# Designing an antibody against a DUF1858 domain

The target is a bacterial DUF1858 domain-containing protein: MEKEVITKNMVINDVIKKYPKTITVFSKFKVDACCGGGFSIEKTAGASGIDMNSLLTELNKVVAASGK

The starting antibody Fv, numbered sequentially along its heavy (H:) and light (L:) chains: VH: QVQLVQSGGEVKKPGASVKVSCKASGYTFEYFGISWVRQAPGQGLEWMGWISTEKGKANYEQKFQGRVTMTTDTSTGTAYMELRSLTSDDTAVYYCARGSGFPGFPPLEGINRVWGQGTTVTVSS VL: DIQLTQSPDSLAVSLGERATINCKSSQSLFDEDFDLYALAWYQQKPGQPPKLLIYWAETQFSGVPDRFSGSGSGTDFTLTISSLQAEDVAVYYCQQTYNYPVTFGGGTKVDIK

Folding the sequences together gives this model.
């Protein structure tokens, strides 16, 4: 993505605070079941085996679609 | 596997204090807050408060404000609830329960997927 | 504080029949930021801690049988057991997590008729 709003170094809970609709993406990737939101996207994906590129793609899609 | 294991049952006299422990295992302790909920014999569930394990900041139900202290020990992964000035009305099973991993967001964090086994506290003269 | 009123206090339902439990909140539980209703349902059997069944009004927790479903909006919520089984004899509680303090309903006891 040429210009990403959500990047791998952002803490998940900070992303949710700024963009509440992103919770549906984190839930789809089972972040709420495995890991919670206290760490960065990169650290969480590395620790849990979540595909980080897919997660970032879906997060940025939701943010772009919602305008909020 | 994710577990919360609580300290054993206690018998106390009116005016005493009780401190219940809740040992967490199978997950990263500071990711998830801990709620304390009690249940008097034959009664429903009563929320006592919630503590952020990351920051150590607690929110208490007004009924218990001034009598309850909730703390954590991150090095052992253990949460504690101390209730002071006990009366017979405090006879209950005390549960700890884990939040959903979203501290600062009550609609998410307040949901309890994992519960301790309960600690029976009996207050009698 | 948000009060939750459950009804009925108890009900008896024949095996295989539908059980319906209501929970009414003293105020709306809709969270605009998350676009969800902050209501959960728990099952509790004697001598056991509560078990989560439903959260965010309608979302079934992992491993919960499909016969358990949640519905409702605003202030009025329902837990439905579509075909009651013997193992469903328990007390059921609603919980709001919209604001602190978190509160529970008074409970509904479900028995086999």
């Amino acid at each position: 993505m040429e210009k990403e709003v959500i990047t791998k170094n952002m803490v998940i809970n900070d992303v949710i605070k700024k963009y509440p609709k992103t919770i549906t993406v984190f839930s789809k990737f089972k972040v709420d079941a495995c890991c919670g939101g206290g760490f960065s996207i990169e650290k969480t994906a590395g620790a849990s085996g979540i595909d980080m590129n897919s997660l970032l793609t879906e997060l940025n899609k939701v943010v772009a679609a919602s305008g909020k | 596997q994710v577990q919360l294991v609580q300290s054993g049952g206690e018998v106390k006299k009116p005016g005493a204090s009780v401190k219940v422990s809740c040992k967490a295992s199978g997950y990263t302790f500071e990711y998830f807050g801990i709620s304390w909920v009690r249940q008097a014999p034959g009664q429903g569930l009563e929320w006592m408060g919630w503590i952020s394990t990351e920051k150590g900041k607690a929110n208490y139900e007004q009924k218990f404000q001034g009598r309850v202290t909730m703390t954590t020990d991150t090095s052992t992964g253990t949460a504690y609830m101390e209730l002071r000035s006990l009366t017979s009305d405090d006879t209950a099973v005390y549960y700890c329960a884990r939040g959903s991993g979203f501290p600062g967001f009550p609609p998410l964090e307040g949901i309890n997927r994992v519960w301790g086994q309960g600690t029976t506290v009996t207050v009698s003269s | 504080d948000i009060q939750l009123t459950q009804s009925p206090d108890s009900l008896a339902v024949s095996l295989g029949e539908r059980a319906t439990i209501n929970c009414k909140s003293s105020q709306s539980l809709f969270d605009e930021d998350f676009d969800l209703y902050a209501l959960a349902w728990y099952q509790q059997k004697p001598g056991q801690p509560p078990k989560l069944l439903i959260y965010w009004a309608e979302t079934q927790f992992s491993g919960v049988p499909d016969r358990f479903s949640g519905s409702g909006s605003g202030t009025d919520f329902t837990l439905t057991i579509s075909s009651l089984q013997a193992e469903d004899v328990a007390v059921y509680y609603c919980q709001q997590t919209y604001n602190y303090p978190v509160t529970f309903g008074g409970g509904t006891k479900v028995d086999i008729k």

All structures and outcomes here are computed predictions, and none has been checked by experiment.

## 1. What do F to Y at position H:32 and A to T at H:58 do?

Predicted binding is about the same, so the starting design remains the parent. In CDR-H1, H:F32 rests against target G36, whereas tyrosine rests against G38 and hydrogen bonds to the target backbone at C35 and G38. Neither residue at H:58, in CDR-H2, makes steady contact. The added hydrogen bonds bring no evident net gain.

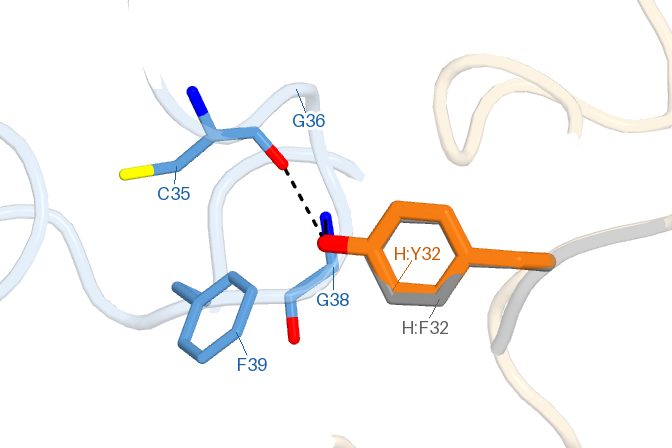
F to Y at H:32 near target C35, G36, G38 and F39, with the old binder overlaid on the new pose (old side chain gray, new orange, target blue). Only one of the repeated predictions is pictured each time, with dashes for its possible hydrogen bonds; the discussion ignores those that don't recur across predictions.

## 2. How do Y to G at position H:31, E to K at H:54 and G to L at H:104 fare?

This design comes out ahead in the prediction and becomes the parent. H:31 gives up its packing against target C35 and F39, while H:T28 now meets F39 and L:D35 reaches target K21. H:54 in CDR-H2 and H:104 in CDR-H3 make no lasting contact before or after. The tyrosine appears dispensable, but no single mutation can be credited.

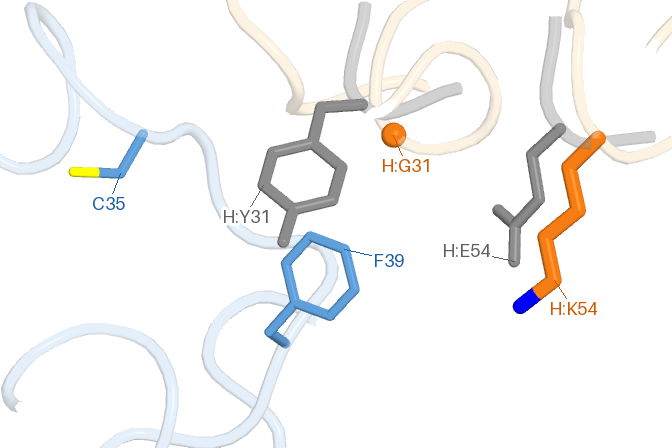
Y to G at H:31 and E to K at H:54, shown with target C35 and F39.

## 3. What follows from G to L at position H:101, F to Y at L:34 and W to V at L:56?

The design is predicted to bind far worse and is dropped. In the parent, H:G101 in CDR-H3 forms a backbone hydrogen bond with target G37. L:F34 in CDR-L1 covers target I16, P20 and I23, and L:W56 in CDR-L2 covers I23 and S27. The mutant cannot be placed reliably on the target, so its contacts are unknown. Crowding at the glycine or disrupted aromatic packing could be responsible.

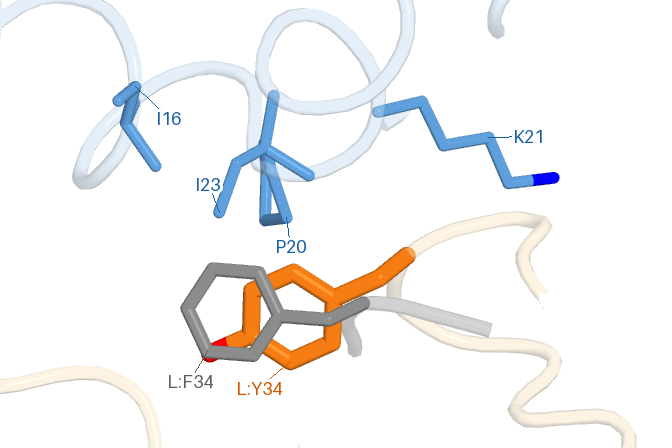
F to Y at L:34 beside target I16, P20, K21 and I23.

## 4. How does CDR-H3 take S to R at position H:100 and F to Y at H:105?

A weaker binder is expected, and the parent stays. Arginine packs against target D32, which serine only grazes, but forms no salt bridge. H:F105 lies against target I16 and K17, whereas tyrosine merely brushes K17. The binder shifts, losing the H:G101 bond to target G37. Either extra bulk or the added hydroxyl may unsettle the loop.

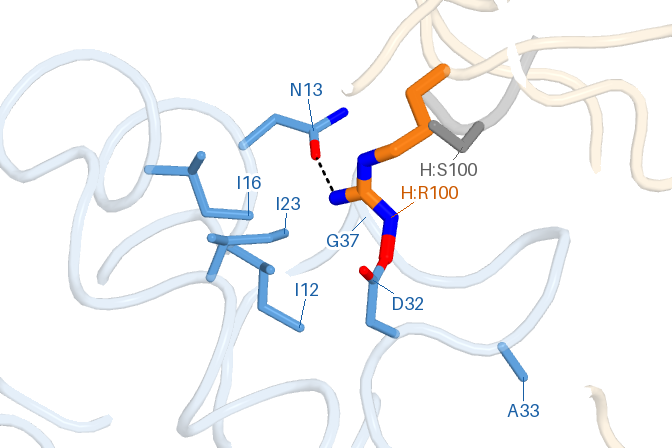
S to R at H:100 near target I16, D32, A33 and G37, with the old binder overlaid on the new pose.

## 5. What about K to E at position H:57 and P to K at H:107?

The pair is predicted to bind better, and both mutations carry forward. Neither H:57 in CDR-H2 nor H:107 in CDR-H3 holds a contact with the target, before or after, and L:D35 loses its packing on target K21. The contacts do not explain the gain, though replacing proline might let CDR-H3 settle differently.

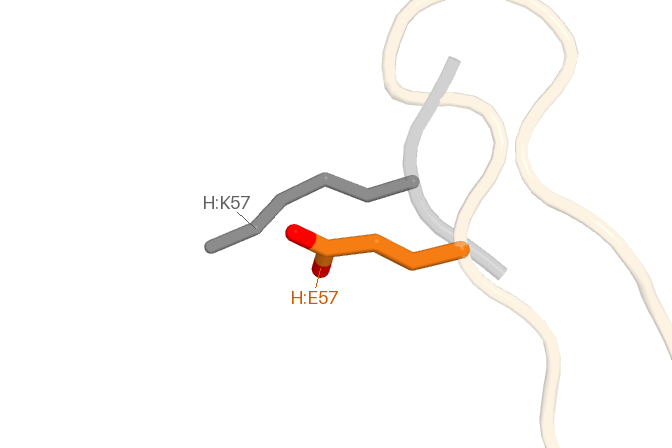
K to E at H:57, with no target residue near enough to show.

## 6. What happens with F to Q at position H:102?

It comes out behind in the prediction and is not kept. This CDR-H3 phenylalanine spans target I16, I23, D32, G36 and G37, while glutamine retains only I23. H:T28 also leaves target F39. Since this is the only mutation, the comparison suggests that a broad nonpolar ring suits this spot better than a flexible amide.

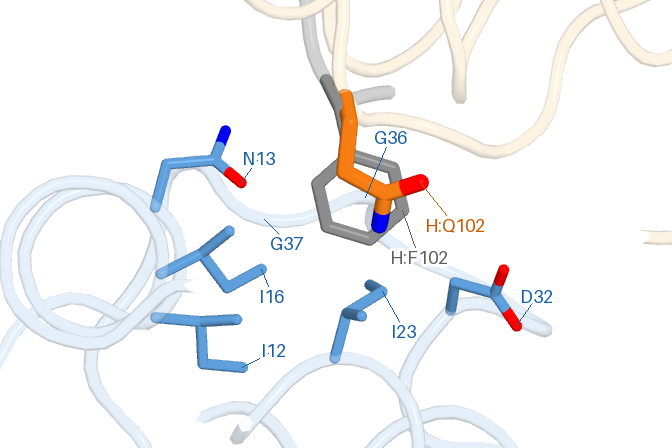
F to Q at H:102 among target residues including I16, I23, D32, G36 and G37.

## 7. Where do S to Y at position H:100 and D to L at L:35 lead?

They give what is expected to be a much weaker binder, so the parent stands. Unlike serine, H:Y100 hydrogen bonds to target S27 and D32. In CDR-L1, leucine packs on target K21, which aspartate only skims. Elsewhere, CDR-H1 gains contact with target C34, but H:F102 loses G36, L:D33 loses P20 and L:E32 loses a backbone bond to K21. The new contacts may come at the cost of the wider fit, and removing a negative charge near K21 could also hurt.

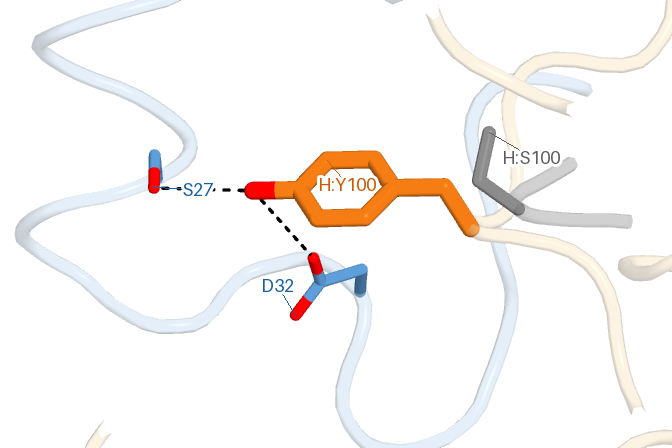
S to Y at H:100 next to target S27 and D32.

## 8. What is the effect of L to T at position H:108?

Predicted binding hardly moves, and the parent is retained. Both residues pack against target I23 from CDR-H3. Nearby, H:F102 trades target G36 for F26 and V31, H:G101 gains a bond to N13, and H:F105 loses I16 and K17. These changes may offset one another.

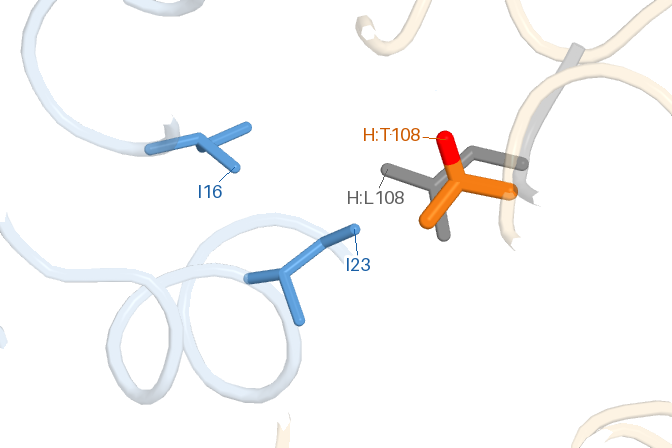
L to T at H:108 beside target I16 and I23.

## 9. How does R to D at position H:113 turn out?

This design falls far behind in the prediction and is discarded. The CDR-H3 arginine packs against target D32, forms a salt bridge with it and hydrogen bonds to its backbone. Aspartate keeps none of this, and its negative charge probably repels D32. H:F102 also loses target G36, and L:D33 loses its backbone bond to K21.

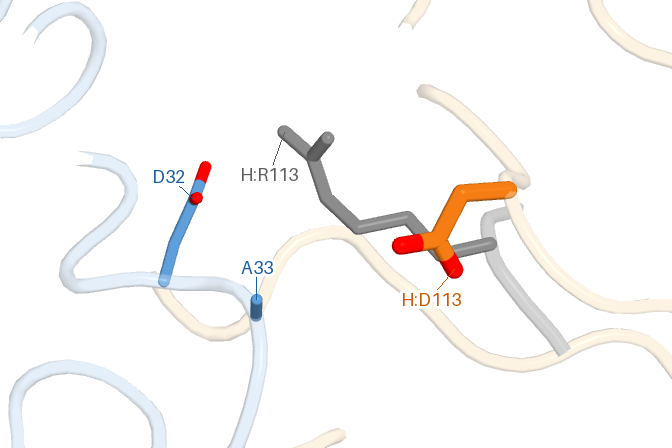
R to D at H:113 near target D32 and A33.

## 10. What comes of A to F at position L:38?

A stronger binder is expected, and this becomes the parent. Neither residue at this CDR-L1 position makes steady contact with the target. However, L:D35 regains target K21 and L:L36 reaches T24, while L:F34 lets go of I16. The larger side chain may act indirectly, propping the loop against the target's helix.

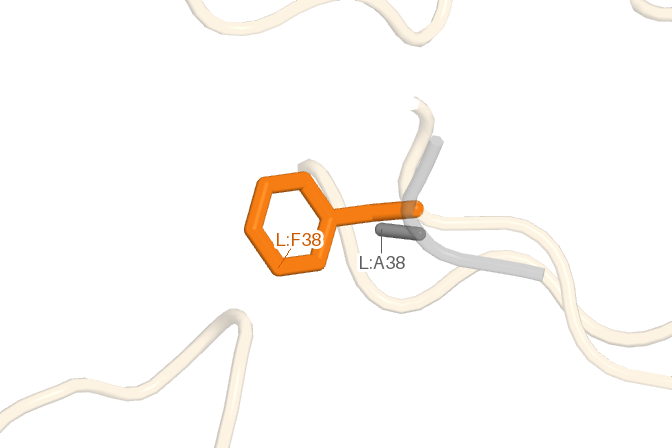
A to F at L:38, with no target residue close enough to appear.

## 11. What do L to V at position H:108 and T to N at L:59 change?

The design is level with the parent in the prediction and is not adopted. Valine keeps the packing on target I23, again suggesting that H:108 tolerates a smaller side chain. In CDR-L2, asparagine loses threonine's faint contact with target S27. At target D32, H:F32 replaces the packing of H:F102, and H:R113 loses its backbone bond but keeps its salt bridge.

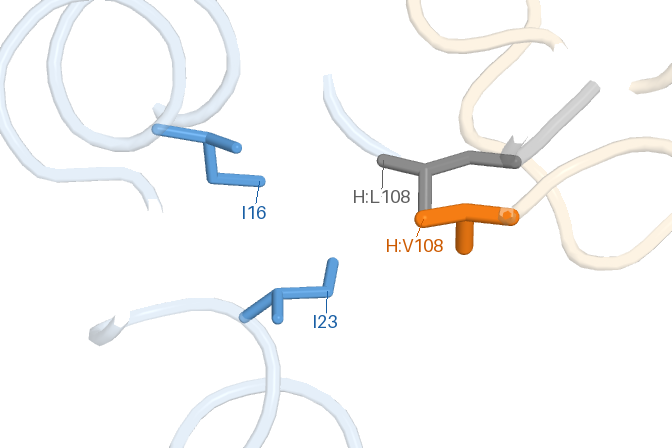
L to V at H:108 alongside target I16 and I23.

## 12. How do D to M at position L:33, L to Q at L:36 and W to I at L:56 perform?

Together they are predicted to bind much worse, leaving the parent in place. L:M33 still meets target P20 but lacks the backbone bond to K21, and L:Q36 still meets T24. L:W56 covers target I23, T24 and S27, whereas isoleucine scarcely reaches S27. Losing the broad ring is a plausible cause, as in design 3, but neither design isolates it.

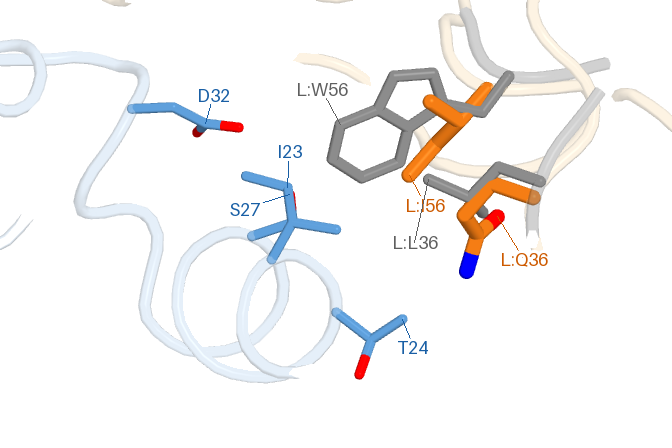
W to I at L:56 and L to Q at L:36, with target I23, T24, S27 and D32.

## 13. What does S to N at position H:52 do?

Binding is predicted to be essentially unchanged, and the parent stays. Neither side chain at this CDR-H2 position engages the target, so exchanging one small polar residue for another probably has little to alter.

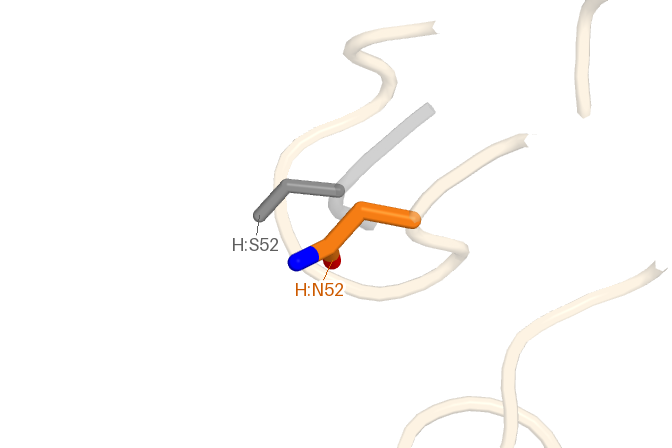
S to N at H:52, with no target residue within drawing range.

## 14. What results from F to L at position H:32, L to I at H:108 and Y to N at L:55?

The design is expected to be a weaker binder and is set aside. H:32 loses target C35 and G36, and framework position L:55 loses its hydrogen bonds to target S27 and D32. H:I108 still packs on I23. The binder shifts, picking up target A33 and C34 but losing the H:G101 bond to G37 and part of H:R113's hold on D32. Given the earlier tolerance at H:108, the two lost aromatics are the likelier causes.

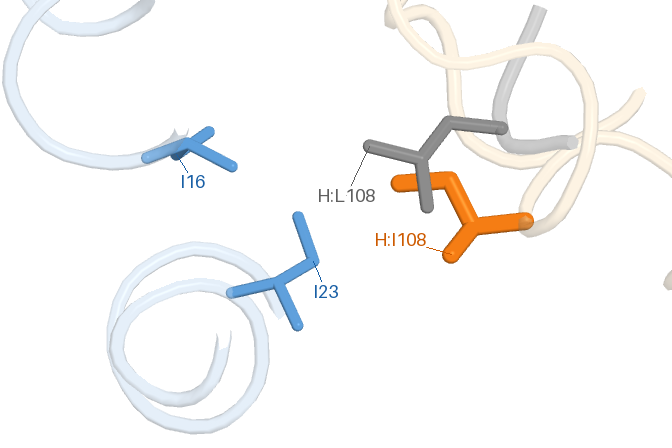
L to I at H:108 close to target I16 and I23.

## 15. What about F to T at position H:102, R to N at H:113 and Y to L at L:55?

This combination is predicted to bind worse and is not carried forward. H:T102 only brushes target N13 and I16, H:N113 cannot form the salt bridge to D32, and L:L55 has no hydroxyl for S27 and D32. All three mutations loosen the hold on D32, which fits designs 6 and 9, although their shares cannot be separated.

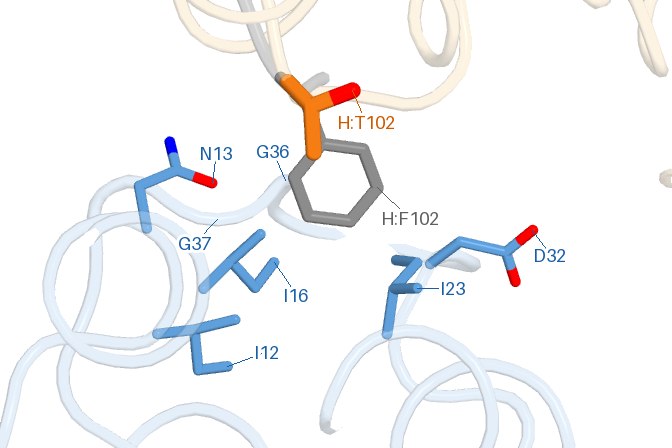
F to T at H:102 among target residues including N13, I16, I23 and D32.

## Which design is best overall?

Design 10, carrying the mutations of designs 2 and 5 plus its own, is predicted to bind far better than the start, with moderate confidence in its modelled interface.

Its sequence is: VH: QVQLVQSGGEVKKPGASVKVSCKASGYTFEGFGISWVRQAPGQGLEWMGWISTKKGEANYEQKFQGRVTMTTDTSTGTAYMELRSLTSDDTAVYYCARGSGFPLFPKLEGINRVWGQGTTVTVSS VL: DIQLTQSPDSLAVSLGERATINCKSSQSLFDEDFDLYFLAWYQQKPGQPPKLLIYWAETQFSGVPDRFSGSGSGTDFTLTISSLQAEDVAVYYCQQTYNYPVTFGGGTKVDIK

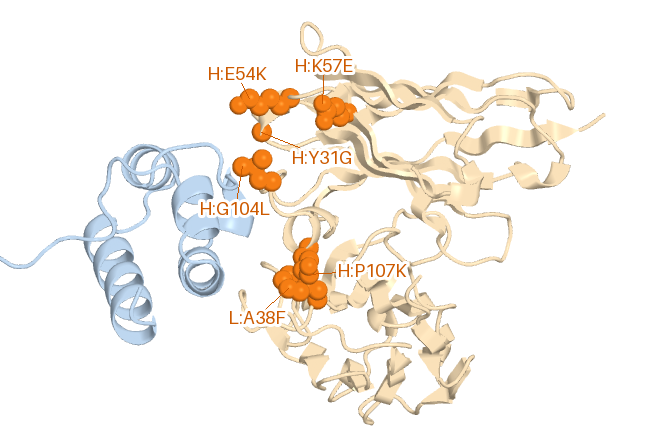
The final complex, with the target pale blue, the binder pale orange and side chains that differ from the start as orange spheres.

## What does this target want from a binder?

The predictions most clearly favor a large nonpolar ring at H:102, against target I16 and I23, and a positive charge at H:113, facing target D32.

With less certainty, they favor keeping glycine at H:101 beside target G37, tyrosine at L:55 for target S27 and D32, and aromatics at H:32, H:105, L:34 and L:56. H:108 accepts leucine, valine or threonine against target I23.

They also favor changes behind the interface, such as phenylalanine at L:38. None of the retained substitutions itself makes steady contact with the target.

Avoid a negative charge at H:113 and a polar replacement at H:102. Be wary of bulk at H:100, where both designs gain local contacts yet come out behind in the prediction.